# Reshaping a nanobody against a WhiB family regulator

Target, a WhiB family transcriptional regulator from Corynebacterium: MSAVMLTEVWQDRAKCLGRPVNDYDLAIGGWKDKRGRAAQLCQGCPVIAECAQDVLEMGVFGLVRAGIWFEGRAPIKQSKHPKTIRLRQLAEGADRG

Starting nanobody: QVQLQESGGGLVQAGGSLRLSCAAAGRTSSIYKMGWFRQAPGKEREFVGTMRWSDGSTYYADSVKGRFIISRDNAKNTVYLQMNSLKPEDTAVYYCAALVPEEPYVFDTIYWGQGTQVTVSS

Computed backbone of the complex, before any changes:
Amino acid sequence: MSAVMLTEVWQDRAKCLGRPVNDYDLAIGGWKDKRGRAAQLCQGCPVIAECAQDVLEMGVFGLVRAGIWFEGRAPIKQSKHPKTIRLRQLAEGADRG
Amino acid sequence: QVQLQESGGGLVQAGGSLRLSCAAAGRTSSIYKMGWFRQAPGKEREFVGTMRWSDGSTYYADSVKGRFIISRDNAKNTVYLQMNSLKPEDTAVYYCAALVPEEPYVFDTIYWGQGTQVTVSS
Repeated sequence: MSAVMLTEVWQDRAKCLGRPVNDYDLAIGGWKDKRGRAAQLCQGCPVIAECAQDVLEMGVFGLVRAGIWFEGRAPIKQSKHPKTIRLRQLAEGADRG
Repeated sequence: QVQLQESGGGLVQAGGSLRLSCAAAGRTSSIYKMGWFRQAPGKEREFVGTMRWSDGSTYYADSVKGRFIISRDNAKNTVYLQMNSLKPEDTAVYYCAALVPEEPYVFDTIYWGQGTQVTVSS
């Protein structure tokens, strides 16, 4: 089989590829430190910037994205909410180093 | 693909009740969570509540907790928002949302309805 024409998508490089969605739903399991758990789940993911940009564009609720737990907030690009500010920082790649 | 259609919005006096419906169509077996959001003029879209599809567990924003109830009808692929003790501050366009993970990705697609207006007069 020759290489099928693949659209290179950043999602194929994500740390979470192939894992159950329940692992990223922190309403499950009674976590007391949801901020820490969210960071751990995405620690080392090579596509954090792309993931953060996707959340800014498409929104999220009820899952961990880009190391952040989004129980019930849909981010808006112009928002001053701390989680949205963090997403913008991640999407710009300011802390990749 | 999932299509969402809200209904049940309208004008209601303060202290009244209203029930919103969100009918889901398409690949509804793929839905992981349903949510309700609202947006008042000049404000950011705000979370109201969510329901995990597999077990019906719910979570609500503090501003509506105890007044709003999310429920579902499994046979109709429909989620409801029962709004009680309505206040003028609840005036907004209400949106239904469905969170659909797309294997092999954990990343989701969020499908939004077009919204239904709720106006609470004093």

The site includes a target stretch with exposed acids, from W10 to I28, and a largely nonpolar one around F61. The nanobody meets it with all three binding loops (CDRs) and some framework. Numbering is sequential along each chain, and residues are the nanobody's unless marked as the target's.

Nothing here is measured in a lab: every structure and outcome is computed. Each step is compared with the working design, the best so far.

## Step 1: P101L/V106A

Problem: What follows from these two CDR3 swaps?

Solution: Predicted affinity is far lower. P101 rests on target V21, and V106 on target C16 and Y24, but the variant has no reliable pose. Losing proline's rigidity or valine's bulk could be responsible.

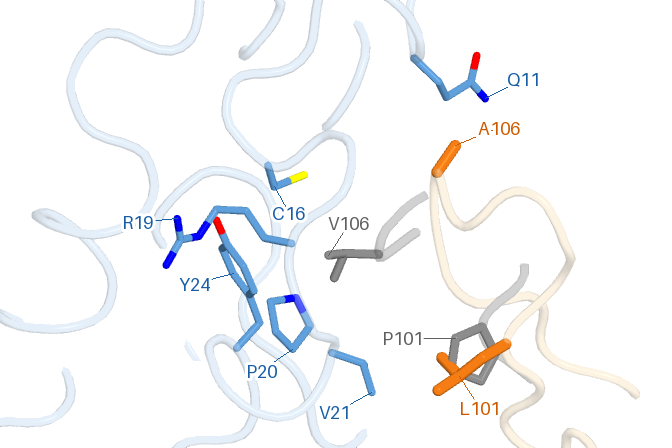
P101L/V106A overlaid on the earlier pose near target C16, V21 and Y24, with old side chains gray, new ones orange and target residues blue. Throughout, dashed lines are the polar contacts of just the one model drawn; the discussion ignores those that don't recur across predictions.

## Step 2: Y59D/A97L

Problem: How does an acid in CDR2 fare with a larger residue in CDR3?

Solution: The pair brings a large predicted loss, with no dependable pose. Y59 lies against target E71, which may repel aspartate, while leucine may crowd A97's neighbour, target F61.

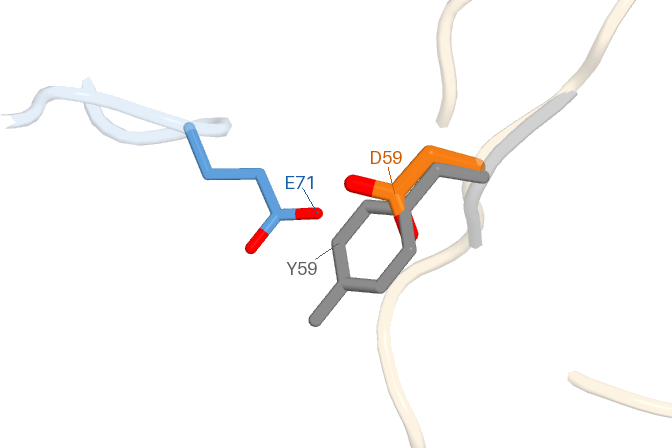
Y59D overlaid on the earlier pose beside target E71.

## Step 3: Y32K/Y59N

Problem: What if tyrosines in CDR1 and CDR2 become lysine and asparagine?

Solution: The variant underperforms badly in silico. Y32 packs against target V21 and hydrogen-bonds to target N22 and D25, while Y59 covers target E71. The new pose is uncertain, but neither replacement offers a ring's flat packing surface.

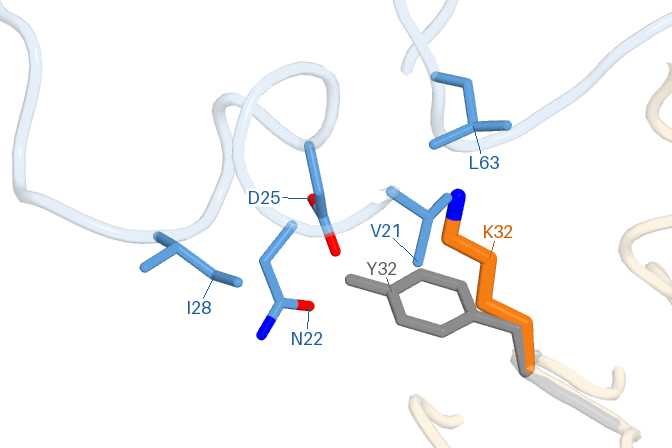
Y32K overlaid on the earlier pose near target V21, N22 and D25.

## Step 4: G35A/A97R

Problem: What happens when two small residues grow?

Solution: This is predicted to diminish binding sharply. G35 grazes target F61 and A97 packs against it, so added bulk may leave that ring no room. No trustworthy pose emerges.

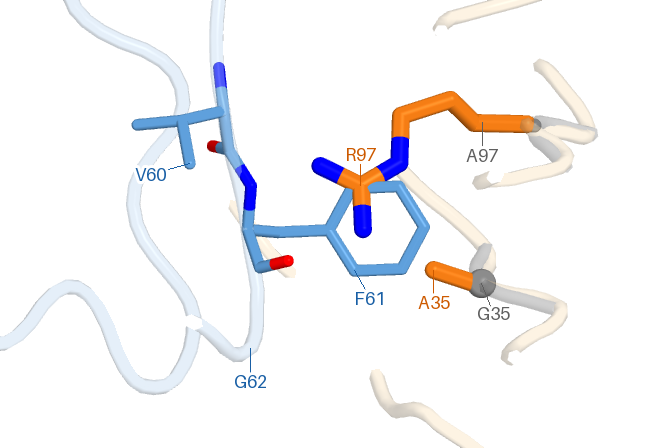
G35A/A97R overlaid on the earlier pose near target F61.

## Step 5: R52Y/E103R

Problem: What comes of removing an arginine from CDR2 and adding one to CDR3?

Solution: Predicted affinity is higher, and this becomes the working design. Y52 trades arginine's salt bridge with target D25 for a hydrogen bond and packing, still touching target I28. Position 103 has no steady contact before or after. Elsewhere, K33 gains a bond to the backbone of target F61, while D108 loses target L63 and R65. Neither swap can be credited alone.

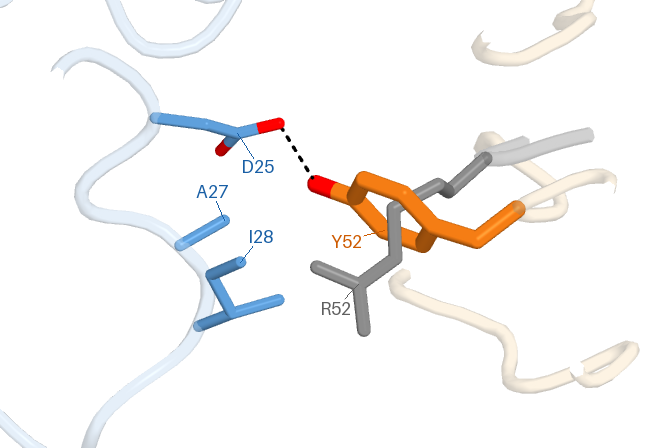
R52Y beside target D25, A27 and I28.

## Step 6: Y52H/Y59F

Problem: How do different rings fare in CDR2?

Solution: A far weaker binder is expected, with no convincing pose. Y52 hydrogen-bonds to target D25, and Y59 now does so to target E71. Phenylalanine lacks the hydroxyl and histidine has a shorter reach, either of which may matter.

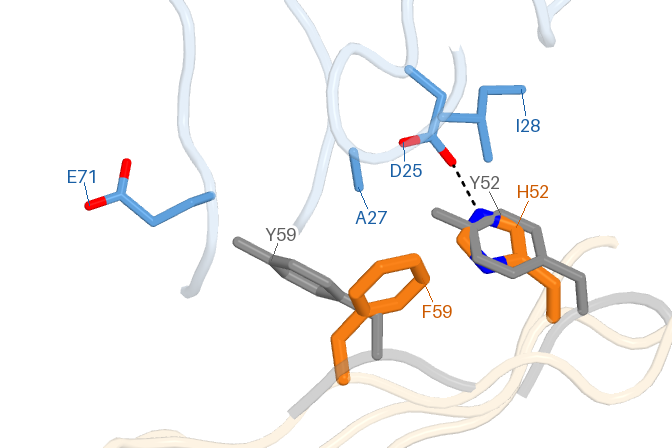
Y52H/Y59F near target D25, I28 and E71.

## Step 7: K33Q/Y105F

Problem: What if CDR1 loses a charge and CDR3 a hydroxyl?

Solution: Predicted affinity falls steeply, and the pose becomes uncertain. K33 forms a salt bridge with target D25 and bonds to the backbone of target F61 and G62; neutral glutamine cannot supply that bridge. Phenylalanine also cannot make Y105's bond to target D12, so the cause is not isolated.

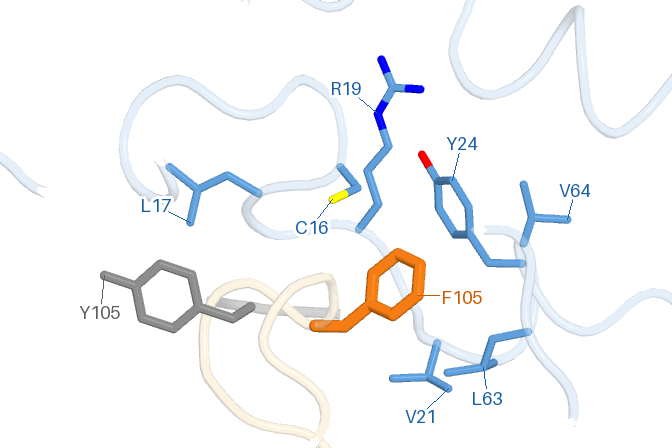
Y105F near target C16, L17 and Y24.

## Step 8: K33R/Y52N

Problem: How does arginine in CDR1 combine with asparagine in CDR2?

Solution: The result is a large predicted loss. R33 keeps lysine's contacts, and N52 still bonds to target D25 but no longer packs on it or target I28. The pose shifts, pulling F37 from target G72 and R73 and breaking Y59's bond to target E71. Preserving local hydrogen bonds seems insufficient.

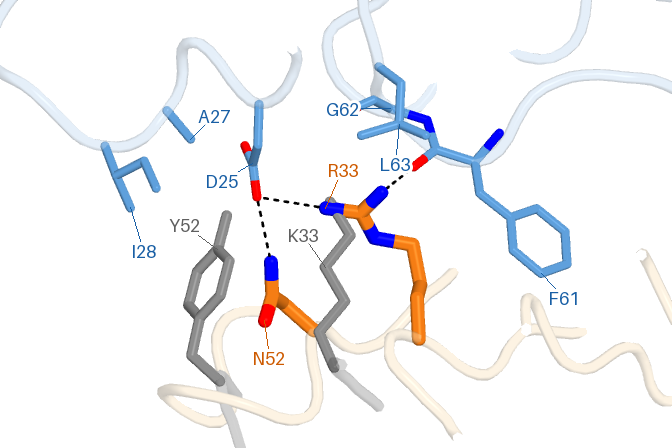
K33R/Y52N near target D25, I28, F61 and G62.

## Step 9: A97F/V106L

Problem: What do larger nonpolar residues do in CDR3?

Solution: They are predicted to diminish binding greatly. F97 still touches target F61, but K33 and T50 lose their contacts with it, suggesting that the added ring disturbs its seating. L106 keeps target C16, V21 and Y24 while losing target R19.

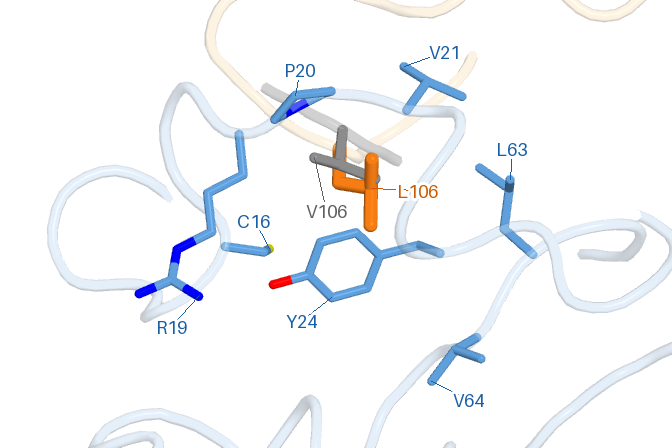
V106L near target C16, R19, V21 and Y24.

## Step 10: Y32M/P101M

Problem: How does methionine fare in both CDR1 and CDR3?

Solution: It underperforms by a wide margin in silico. Both methionines keep contact with target V21, but M32 loses tyrosine's packing and hydrogen bond with target D25, a plausible cost. P104 also leaves target L17, and Y105 stops packing on target D12.

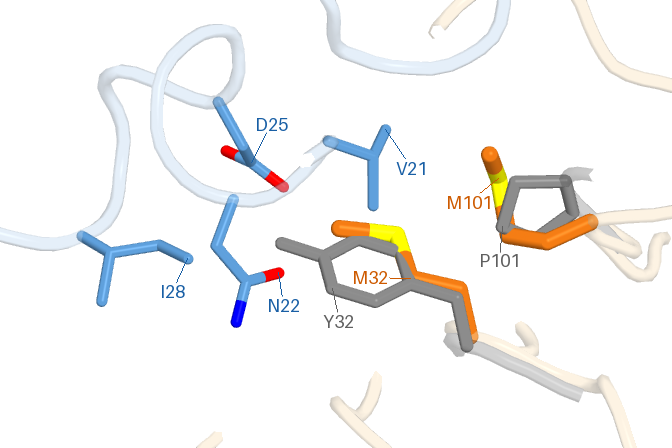
Y32M/P101M near target V21, N22 and D25.

## Step 11: K33E/G35R

Problem: What if CDR1 takes both an acid and a base?

Solution: Predicted affinity is much lower, and no reliable pose forms. Glutamate would face the like charge of target D25, K33's salt-bridge partner. Arginine may also be too large where G35 brushes target F61.

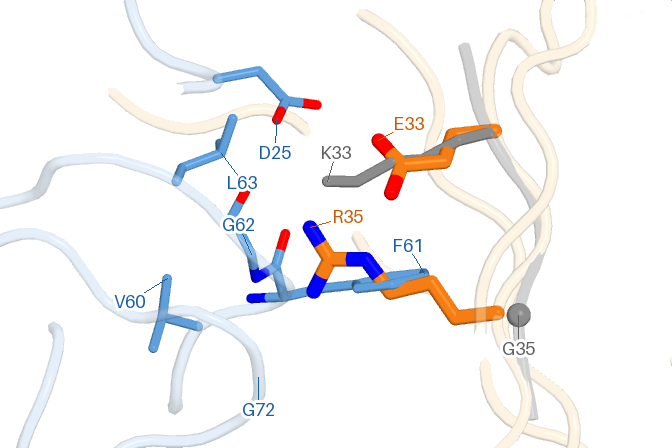
K33E/G35R overlaid on the earlier pose near target D25 and F61.

## Step 12: P101L/D108Y

Problem: What do leucine and tyrosine do together in CDR3?

Solution: They are predicted to boost binding, and both join the working design. D108 has no steady partner, whereas Y108 packs on target L63 and R65 and hydrogen-bonds to target R65 and the backbone of target G59. These contacts may outweigh bonds lost from P104 to target G18 and Y105 to target D12. L101 retains target V21; its acceptance here casts suspicion on V106A in step 1, though the background differs.

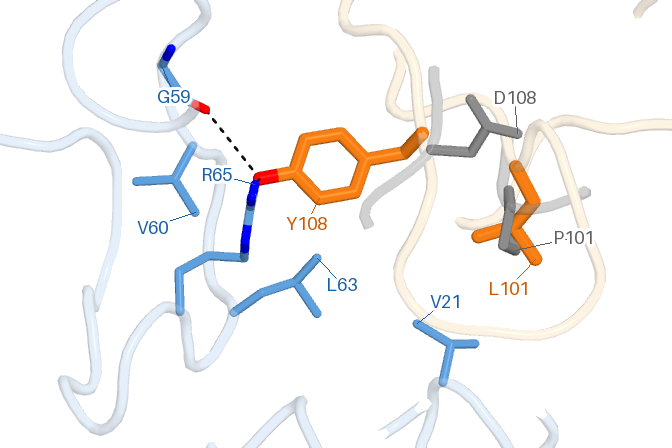
P101L/D108Y near target V21, G59, L63 and R65.

## Step 13: Y32T/G35L

Problem: What if one CDR1 residue shrinks while another grows?

Solution: A much weaker binder is expected, without a credible pose. Threonine is probably too short for Y32's bonds to target N22 and D25, and leucine may collide with target F61, which glycine only skims.

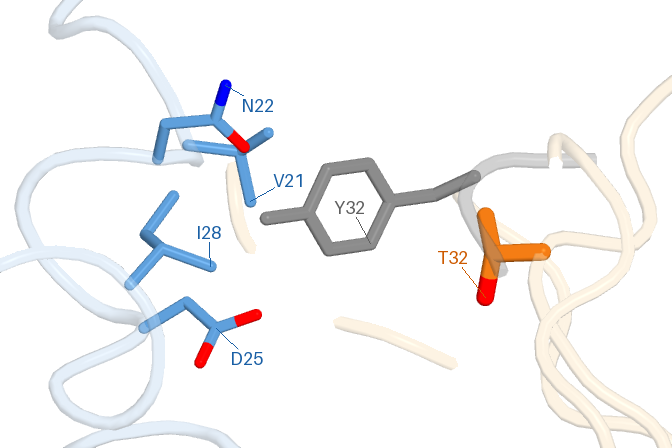
Y32T near target V21, N22 and D25.

## Step 14: G35R/L101D

Problem: How do a base in CDR1 and an acid in CDR3 fare?

Solution: They give a large predicted loss and an unresolved pose. Aspartate would replace L101's nonpolar contact with target V21 with a charge, and arginine may crowd target F61 beside position 35.

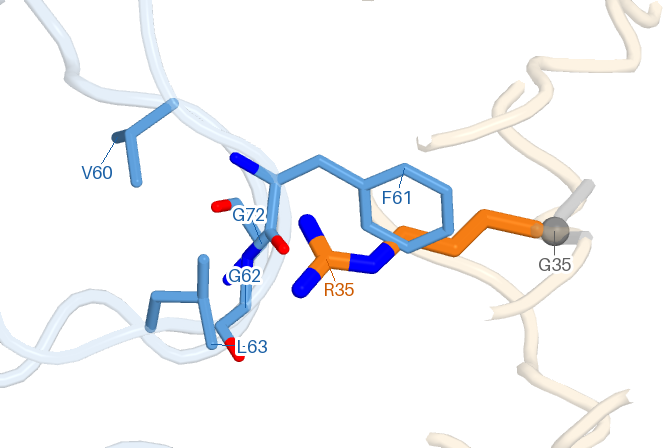
G35R overlaid on the earlier pose near target F61 and G62.

## Step 15: M34V/Y105S

Problem: What follows from smaller residues in CDR1 and CDR3?

Solution: The pair outperforms in silico and becomes the working design. By now Y105 only grazes target C16, R19 and V21, whereas S105 bonds to the backbone of target C16 and packs on target R19 and Y24. Serine may let the loop settle, since R103 gains a bond to target Q11 and P104 regains target G18. V34, like methionine, hardly reaches target F61, and its contribution is unclear.

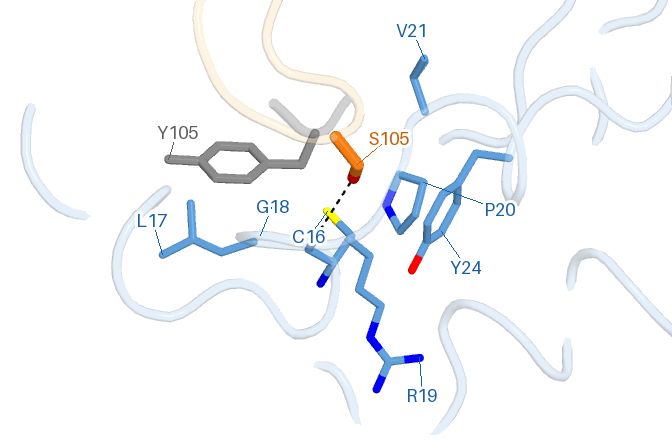
Y105S near target C16, G18, R19 and Y24.

## Step 16: S105I/V106L

Problem: What if two adjacent CDR3 residues become bulkier?

Solution: Predicted affinity is about unchanged, so the working design stays. I105 loses serine's backbone bond but packs on target C16, V21 and Y24. L106 leaves target Y24 and reaches target W10, Q11 and C16. This packing may offset R103's lost bonds to target Q11 and D12. Leucine's tolerance here points toward A97F in step 9.

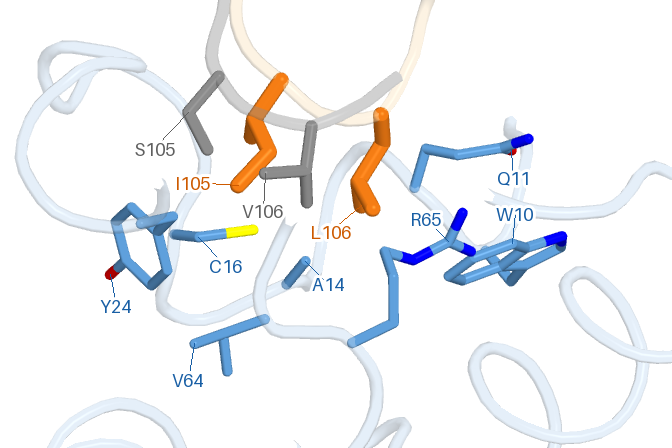
S105I/V106L near target W10, Q11, C16 and Y24.

## Step 17: Y32F/Y108L

Problem: How do nonpolar replacements for tyrosines in CDR1 and CDR3 fare?

Solution: Predicted affinity is lower. F32 keeps target V21 but loses the bonds to target N22 and D25. L108 touches target V21 and L63 but loses the bonds to target G59 and R65. Either missing hydroxyl could explain the drop.

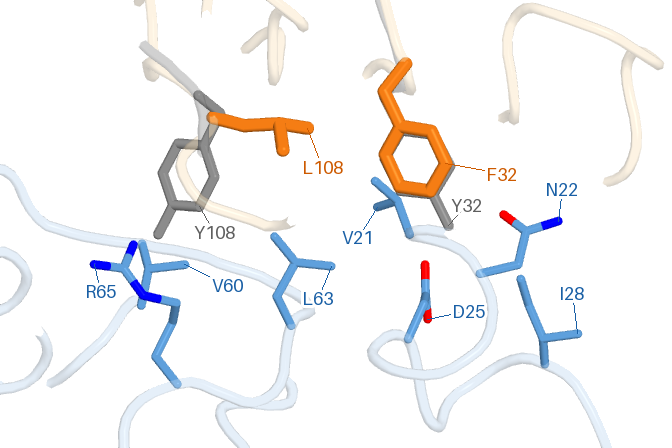
Y32F/Y108L near target N22, D25, L63 and R65.

## Step 18: Y52L/F107R

Problem: What if rings in CDR2 and CDR3 become leucine and arginine?

Solution: Predicted binding is essentially level, and the working design stays. L52 only brushes target D25 and I28, losing tyrosine's hydrogen bond. R107 gives up phenylalanine's packing on target W10, Q11, A14, C16 and L17. Despite gains elsewhere, including T50 against target F61, the contacts do not readily explain this tolerance.

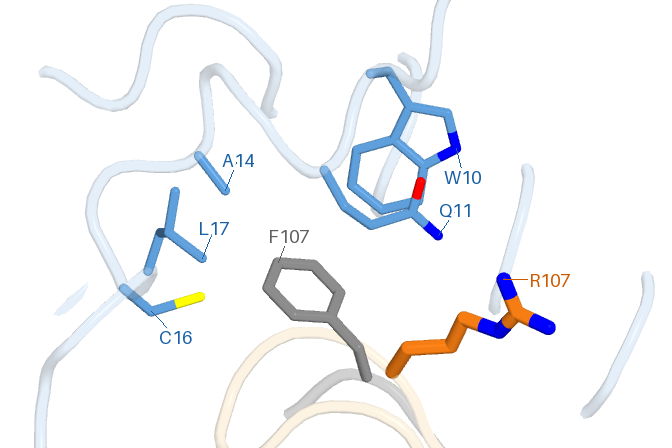
F107R near target W10, Q11, A14, C16 and L17.

## The resulting design

The overall best comes from step 15 and carries M34V/R52Y/P101L/E103R/Y105S/D108Y. It has a confidently modelled interface and is expected to be a far stronger binder than the start.

Final nanobody: QVQLQESGGGLVQAGGSLRLSCAAAGRTSSIYKVGWFRQAPGKEREFVGTMYWSDGSTYYADSVKGRFIISRDNAKNTVYLQMNSLKPEDTAVYYCAALVLERPSVFYTIYWGQGTQVTVSS

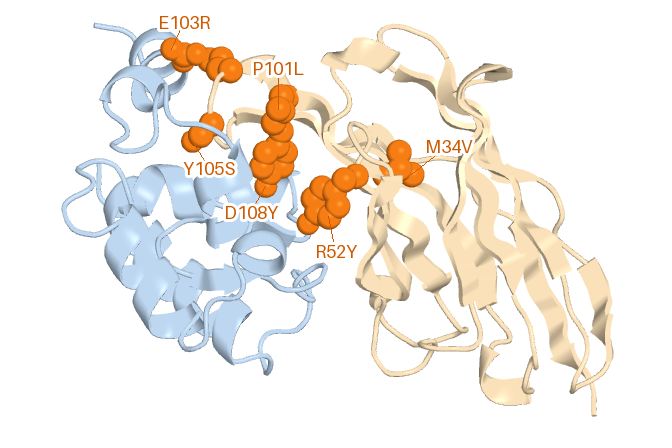
The whole final complex, with the target pale blue, the nanobody pale orange and changed side chains as orange spheres.

## What this target wants

Because swaps come in pairs, these preferences are inferences. The predictions favor Y32 and K33 around target D25, combining a hydrogen-bonding ring with a positive charge. Tyrosine suits position 52, although leucine is tolerated alongside F107R. Y59 is best retained, since every variant replacing it loses heavily in silico.

Target F61 is enclosed by F37, L99 and I110, and the predictions favor keeping nearby G35 and A97 small. In CDR3, they favor a nonpolar residue at 101 against target V21, R103 toward target Q11 and D12, valine or leucine at 106, and Y108 to both pack and hydrogen-bond near target G59, L63 and R65. Position 105 accepts serine or, alongside L106, isoleucine. F107 packs broadly but appears replaceable.

The predictions argue against bulk beside target F61, acids facing target D25, E71 or V21, and removing the hydroxyls of Y32 and Y108 together.